# Changes to a minibinder against a Flavobacteriaceae Arm DNA-binding domain

A phenylalanine on a helix, set beside a sheet lined with valines and leucines, marked the binding site on the target, an Arm DNA-binding domain-containing protein from Flavobacteriaceae. All structures and binding effects described here were inferred by computation, not observed in experiments.

Target sequence: MTIMRTSNTFSVLFWVDPKREVNHHVMIYARITVNQKRVLVSLKQKISIDLWDFQKRRAKGSSTKAKQINHYLDSVKARFFHCYQELTSKGKKLQES

Starting binder, 72 residues: MSERERERRRMRRFFNRIARELGLEIVIPADDTERLRNLSIEELRRLRRRYRDDSLPYEMVAEILREKEAAQ

The two are predicted to dock like this:
Amino acid sequence: MTIMRTSNTFSVLFWVDPKREVNHHVMIYARITVNQKRVLVSLKQKISIDLWDFQKRRAKGSSTKAKQINHYLDSVKARFFHCYQELTSKGKKLQES
Amino acid sequence: MSERERERRRMRRFFNRIARELGLEIVIPADDTERLRNLSIEELRRLRRRYRDDSLPYEMVAEILREKEAAQ
């Protein structure tokens, strides 16, 4: 039973709130999970609700706007993952005195 | 201070650091679930009304509320 919980976990899930549409745009949020701890953050980035793919949780298509948004989403995930790796590699040394 | 409390503080610092570096805003901190479980049923119902019913904050509060109502 304890073996199932020994690995570190990390995930990022992007989502929008369609009920908060203003002028056809919605704010993008991220739920970040690290070892079963979750935080909800605002990316402070809006997207046209028509451009958002609700199933894939990213911008649709290959337009310049879609590529720019998806590149930004990828960079956010990568930066969180980088910091997660740094914390994990230092996990035994991170003690509050 | 217990090891669990030390881990919670490390995780809080981790999320705060990343949000600050990326210029992002934390909307719901990672360790608020424990605080929410200490609220009364009425306080949880009032808090739930502040969120949209398809949002993650709503789902988190609704889950805790269901657990408390089932234990009533």
């Amino acid at each position: 039973m304890t073996i199932m919980r020994t690995s570190n976990t990390f995930s990022v899930l992007f989502w929008v709130d369609p009920k908060r549409e203003v002028n056809h745009h919605v704010m993008i949020y991220a739920r970040i999970t690290v070892n079963q701890k979750r935080v909800l953050v605002s990316l402070k980035q809006k997207i046209s609700i028509d451009l958002w793919d609700f199933q894939k949780r990213r911008a649709k298509g290959s337009s310049t706007k879609a590529k720019q948004i998806n590149h930004y989403l990828d960079s956010v995930k990568a930066r969180f993952f980088h910091c997660y790796q740094e914390l994990t590699s230092k996990g035994k040394k991170l003690q509050e005195s | 201070m217990s090891e669990r409390e030390r881990e919670r503080r490390r995780m809080r610092r981790f999320f705060n650091r990343i949000a600050r570096e990326l210029g992002l805003e934390i909307v719901i901190p990672a360790d608020d679930t424990e605080r929410l479980r200490n609220l009364s049923i009425e306080e949880l119902r009032r808090l739930r009304r502040r969120y949209r019913d398809d949002s993650l904050p709503y789902e988190m509060v609704a889950e805790i509320l269901r657990e408390k109502e089932a234990a009533q």

The binder laid its first helix across target Val34, Phe80 and Cys83, and paired a short strand with target Leu40 and Ser42. Each mutant was made from and compared with the template, the best design up to that point. All changes were in the binder.

## 1. L24S and R52Y

Binder loop residue Leu24 touched target Val41, Leu43 and Phe80, while Arg52 lay against target Lys19 and the like-charged Arg20. Predicted affinity was lower, and the mutant could not be placed reliably. Serine probably left the hydrophobic patch uncovered, although the tyrosine may also have contributed.

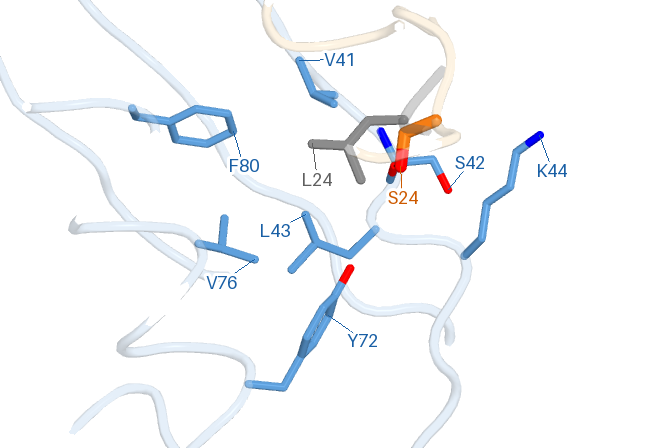
L24S near target Val41, Leu43 and Phe80, with the old side chain gray, the new one orange and target residues blue. Each close-up shows one of several predicted models, with close polar atoms joined by dashes; some don't hold up in repeat predictions, and the text doesn't count them.

## 2. I26M and L56K

In the binder's strand, Ile26 met target Val39; in its fourth helix, Leu56 met target Trp15, Arg31 and Leu40. The pair lowered predicted affinity and left the binding mode uncertain. Lysine may have suited a largely nonpolar spot beside an arginine poorly, but its effect was not separated from methionine's.

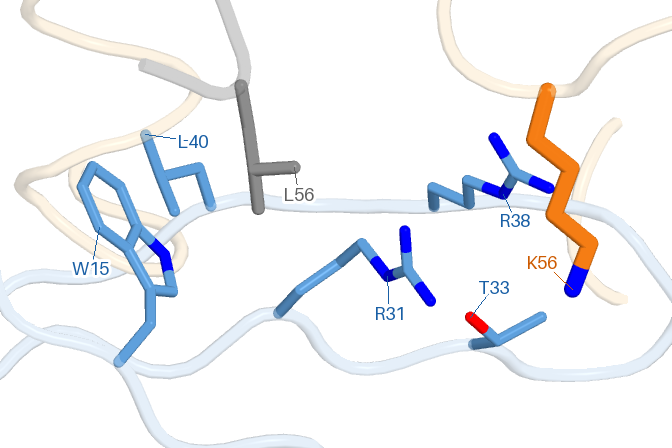
L56K, overlaid on the earlier design's pose, near target Trp15, Arg31 and Leu40.

## 3. F14V and F15L

From the binder's first helix, Phe14 reached target Val34, Cys83, Tyr84 and Leu87, and Phe15 reached target Ile32, Val34 and Val39. This mutant had lower predicted affinity, with no dependable complex. Shrinking both rings at once plausibly left the space between the target's helix and sheet underfilled.

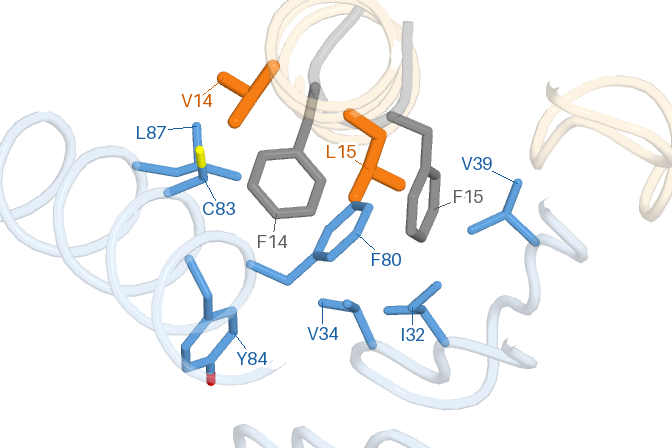
F14V and F15L among target Ile32, Val34, Val39, Tyr84 and Leu87.

## 4. M11L and I18V

Binder Met11 rested on target Val34, and Ile18 on target Phe80 and Cys83. Predicted affinity was essentially unchanged, so the template stayed. Leu11 added target Lys37 and Leu87, and Val18 added target Arg79. These gains may have been offset elsewhere, as binder Phe15 lost target Val39 and binder Arg17 lost its salt bridge to target Glu86.

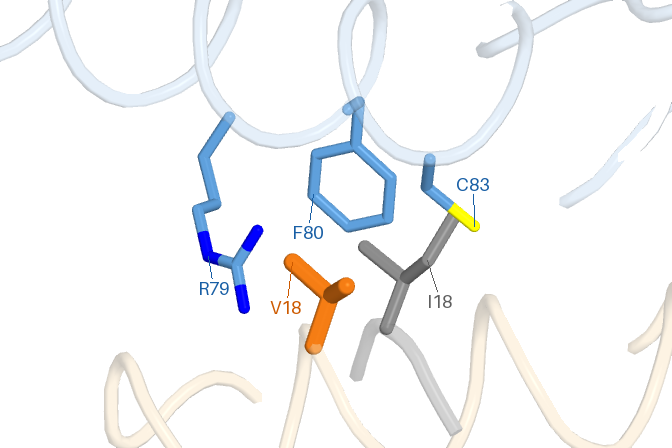
I18V beside target Arg79, Phe80 and Cys83.

## 5. L22D and L24G

Binder Leu22 touched target Arg79 and Phe80, close to the patch covered by Leu24. Replacing both leucines gave lower predicted affinity and no trustworthy placement. Aspartate could in principle pair with Arg79, but stripping the nonpolar cover from Phe80 probably cost more.

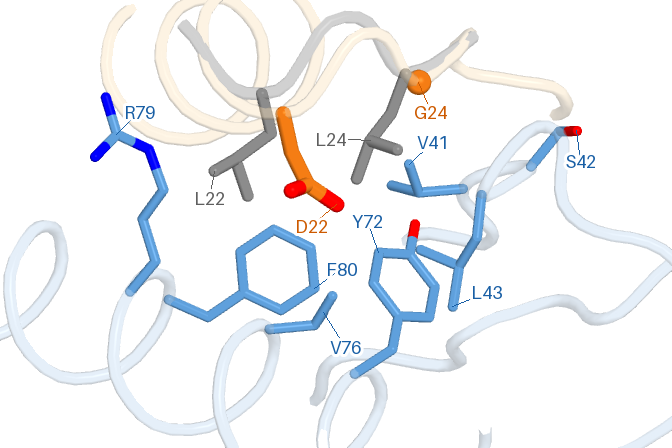
L22D and L24G near target Val41, Leu43, Arg79 and Phe80.

## 6. F15K and L22F

Binder Phe15 lay on the target's sheet at Ile32, Val34 and Val39, and Leu22 on its helix at Arg79 and Phe80. Predicted affinity stayed about level, and neither change was kept. Lys15 retained only Val39, but Phe22 extended to target Cys83, and binder Phe14 picked up target Phe10 and Ile32. The added aromatic packing may have compensated for the lost ring.

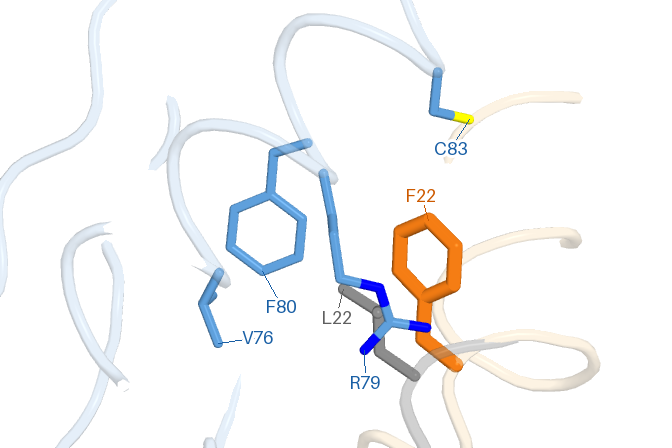
L22F beside target Arg79, Phe80 and Cys83.

## 7. I28R

Binder Ile28 contacted target Leu40 and shared a backbone hydrogen bond with it. This change alone made predicted affinity lower, and no clear binding mode emerged. Isoleucine is branched and favors strands, so a flexible, charged arginine may have loosened both the packing and the strand pairing.

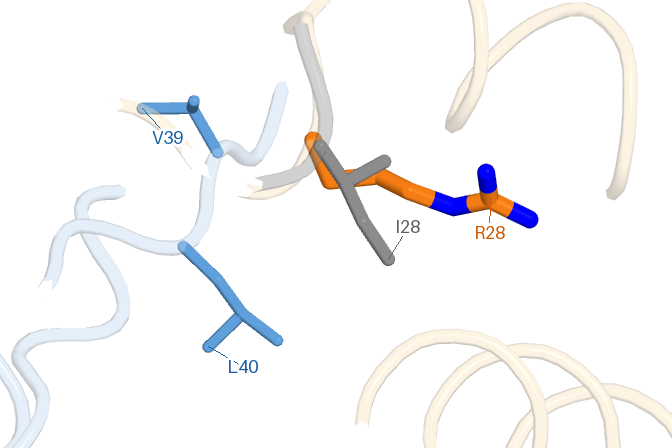
I28R next to target Val39 and Leu40.

## 8. F15Y and A30S

Binder Phe15 sat among target Ile32, Val34 and Val39, while Ala30, in the second helix, touched target Lys37. The result was lower predicted affinity, without a reliable model of the complex. Each change added a hydroxyl, and either may have been buried without a hydrogen-bond partner.

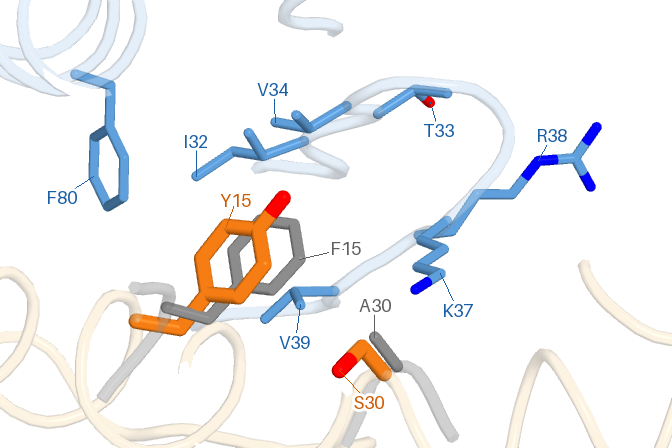
F15Y and A30S near target Ile32, Val34, Lys37 and Val39.

## 9. E21D, L24F, A30L and R37Q

Binder Glu21 grazed target Cys83, Leu24 covered target Val41, Leu43 and Phe80, Ala30 met target Lys37, and Arg37 had no consistent partner. Predicted affinity was far higher, and this mutant became the template.

Phe24 kept the leucine's contacts and added target Val76, while Gln37 formed a hydrogen bond to the backbone of target Gln36. Leu30 stayed against Lys37, and Asp21 only brushed target Arg79. Binder Arg17 lost its salt bridge, and Ile26 lost target Val39. Fuller hydrophobic coverage and the new hydrogen bond were plausible causes, but no change was tested alone.

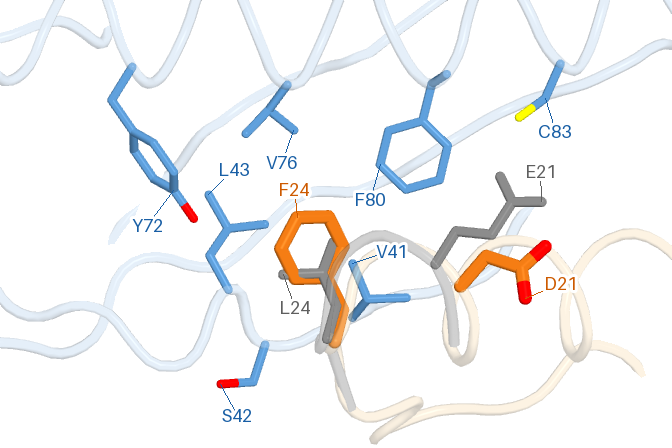
L24F and E21D with target Val41, Leu43, Val76, Phe80 and Cys83.

## 10. R17L, I26L, L30I and D53E

Binder Arg17 now lacked a steady partner, Ile26 skimmed target Leu40 and Val41, Leu30 touched target Lys37, and Asp53 grazed target Lys19. Predicted affinity was much lower, and the mutant's position was unresolved. These sparse contacts did not explain so large a drop; altered side-chain branching may have disturbed the binder's own strand or second helix.

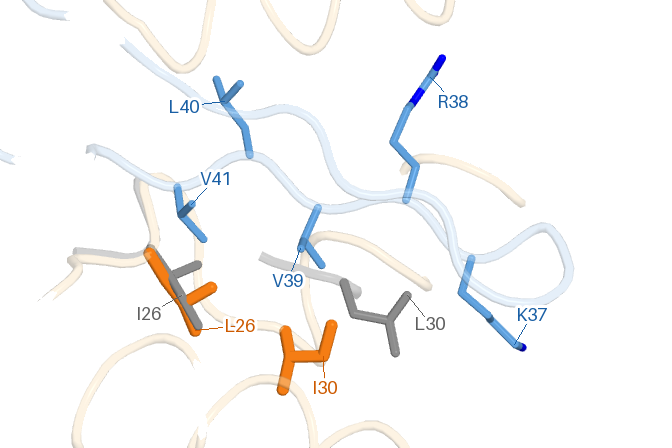
I26L and L30I along target Lys37 to Val41.

## 11. F24L, I26T, L30I and E59Q

Binder Phe24 covered target Val41, Leu43, Val76 and Phe80, Ile26 skimmed the target strand, and Leu30 met target Lys37. Binder Glu59 touched target Trp15, near the like-charged Asp17. Together, the changes left predicted affinity far lower, with no credible placement. Loss of the ring may have mattered, but this mutant also shared L30I and the removal of Ile26 with the previous one.

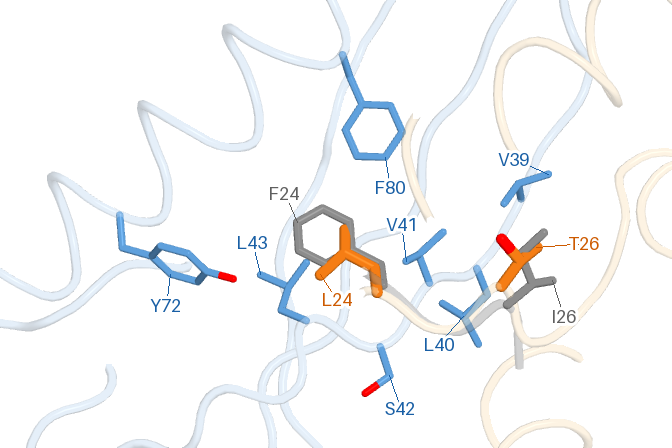
F24L and I26T near target Val39, Val41, Leu43 and Phe80.

## 12. I18L and R49E

Binder Ile18 contacted target Phe80 and Cys83, whereas Arg49, in the third helix, made no lasting contact. Predicted affinity was higher, and both changes were carried forward.

Leu18 kept the same partners, and Glu49 remained free of the target. Binder Phe15 gained target Arg38, Arg17 gained target Leu87, and the Leu22 backbone formed a hydrogen bond to target Arg79, although Phe14 lost target Cys83. Leucine may have seated the helix better, or glutamate may have improved the charge match to this basic target.

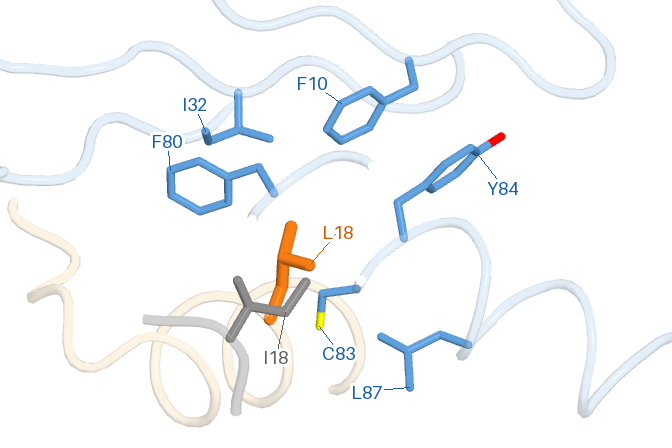
I18L near target Ile32, Phe80 and Cys83.

## 13. L36M

Leu36, in the binder's second helix, had no regular contact with the target. Methionine here gave higher predicted affinity and joined the template. It made no steady contact either. Binder Glu59 no longer lay close to target Asp17, and Leu56 lost target Arg20. The contacts offered no direct explanation, though a shift in the binder's internal packing was possible.

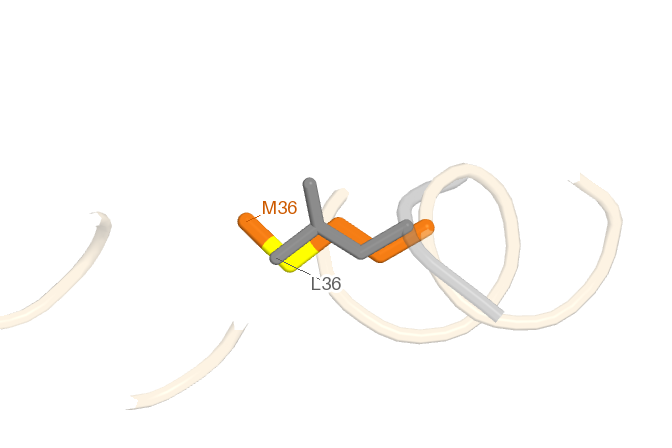
L36M, with no target residue close enough to be drawn.

## 14. F15E and E59W

Binder Phe15 by now touched target Ile32, Val34, Lys37, Arg38 and Val39, and Glu59 touched target Trp15. For this mutant, predicted affinity was lower. Glu15 kept only Val39, and Trp59 found nothing beyond Trp15. Despite some new contacts elsewhere, binder Phe14, Leu18 and Leu22 lost target Val34, Cys83 and Phe80, respectively. A carboxylate probably fitted the hydrophobic surface poorly, and unlike the earlier Lys15, it had no Phe22 to compensate.

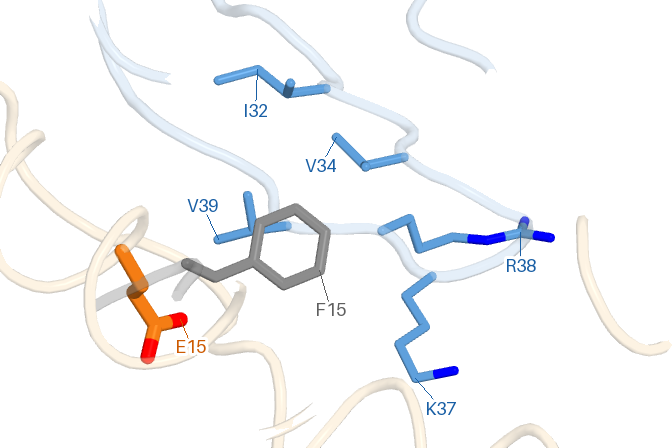
F15E near target Ile32, Val34 and Val39.

## 15. E25K

Binder Glu25 shared a backbone hydrogen bond with target Ser42. Reversing its charge made no appreciable difference to predicted affinity, and the template was retained. Lys25 preserved the bond, and binder Leu56 regained target Arg20. The position apparently acted through its main chain.

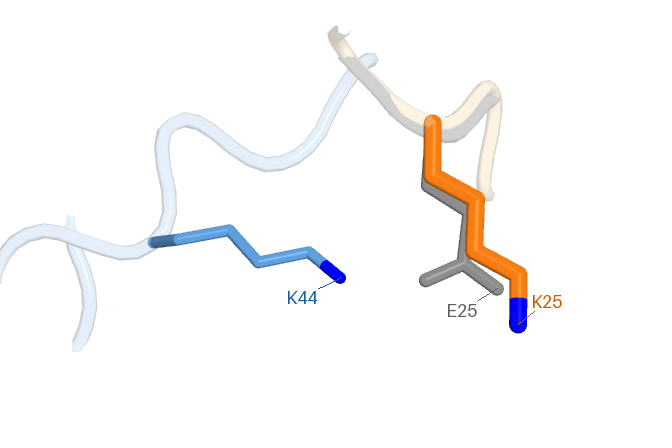
E25K beside target Lys44.

## 16. L18Y

Binder Leu18 lay against target Phe80 and Cys83. With tyrosine, predicted affinity was lower. Tyr18 kept Cys83 and formed a hydrogen bond to target Glu86, but lost Phe80. The binder's Arg17 contact with target Leu87 and its Leu22 hydrogen bond to target Arg79 also disappeared. The ring was probably too bulky for a site that had accommodated valine, isoleucine and leucine.

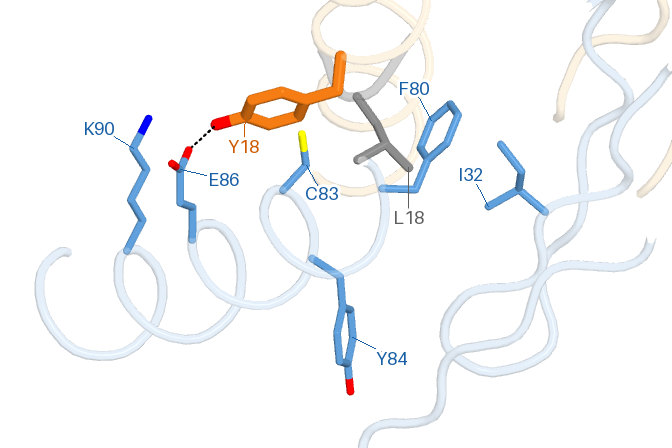
L18Y near target Phe80, Cys83 and Glu86.

## The final design and the target's preferences

The best design was mutant 13, which carried I18L, E21D, L24F, A30L, L36M, R37Q and R49E. Its interface was modelled with confidence, and its predicted affinity was far higher than that of the starting binder.

Final sequence: MSERERERRRMRRFFNRLARDLGFEIVIPLDDTERMQNLSIEELRRLRERYRDDSLPYEMVAEILREKEAAQ

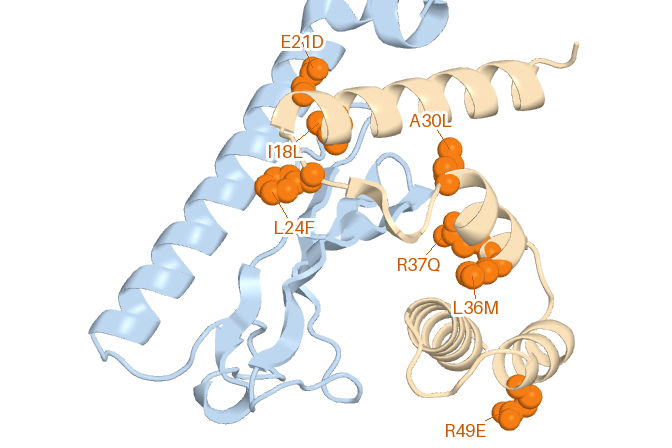
The final complex, with the target pale blue, the binder pale orange and side chains that differ from the start as orange spheres.

The predictions favored hydrophobic cover around target Phe80 and Val34: phenylalanines at binder positions 14, 15 and 24, a medium aliphatic residue at 18, and a nonpolar one at 22. They also favored a strand paired with target Leu40 and Ser42, with isoleucine at binder position 28 and either charge at 25. At the margins, the best model set binder Leu56 against target Trp15, Leu30 against target Lys37, Gln37 against the target Gln36 backbone, and Glu63 and Glu67 in salt bridges with target Arg31 and Arg38.

The clearest changes to avoid, each tested alone, were arginine at binder position 28 and tyrosine at 18. Evidence from combined changes also disfavored small or polar residues at 22 and 24, shrinking both Phe14 and Phe15, glutamate or tyrosine at 15, lysine at 56, serine or isoleucine at 30, and replacing Ile26.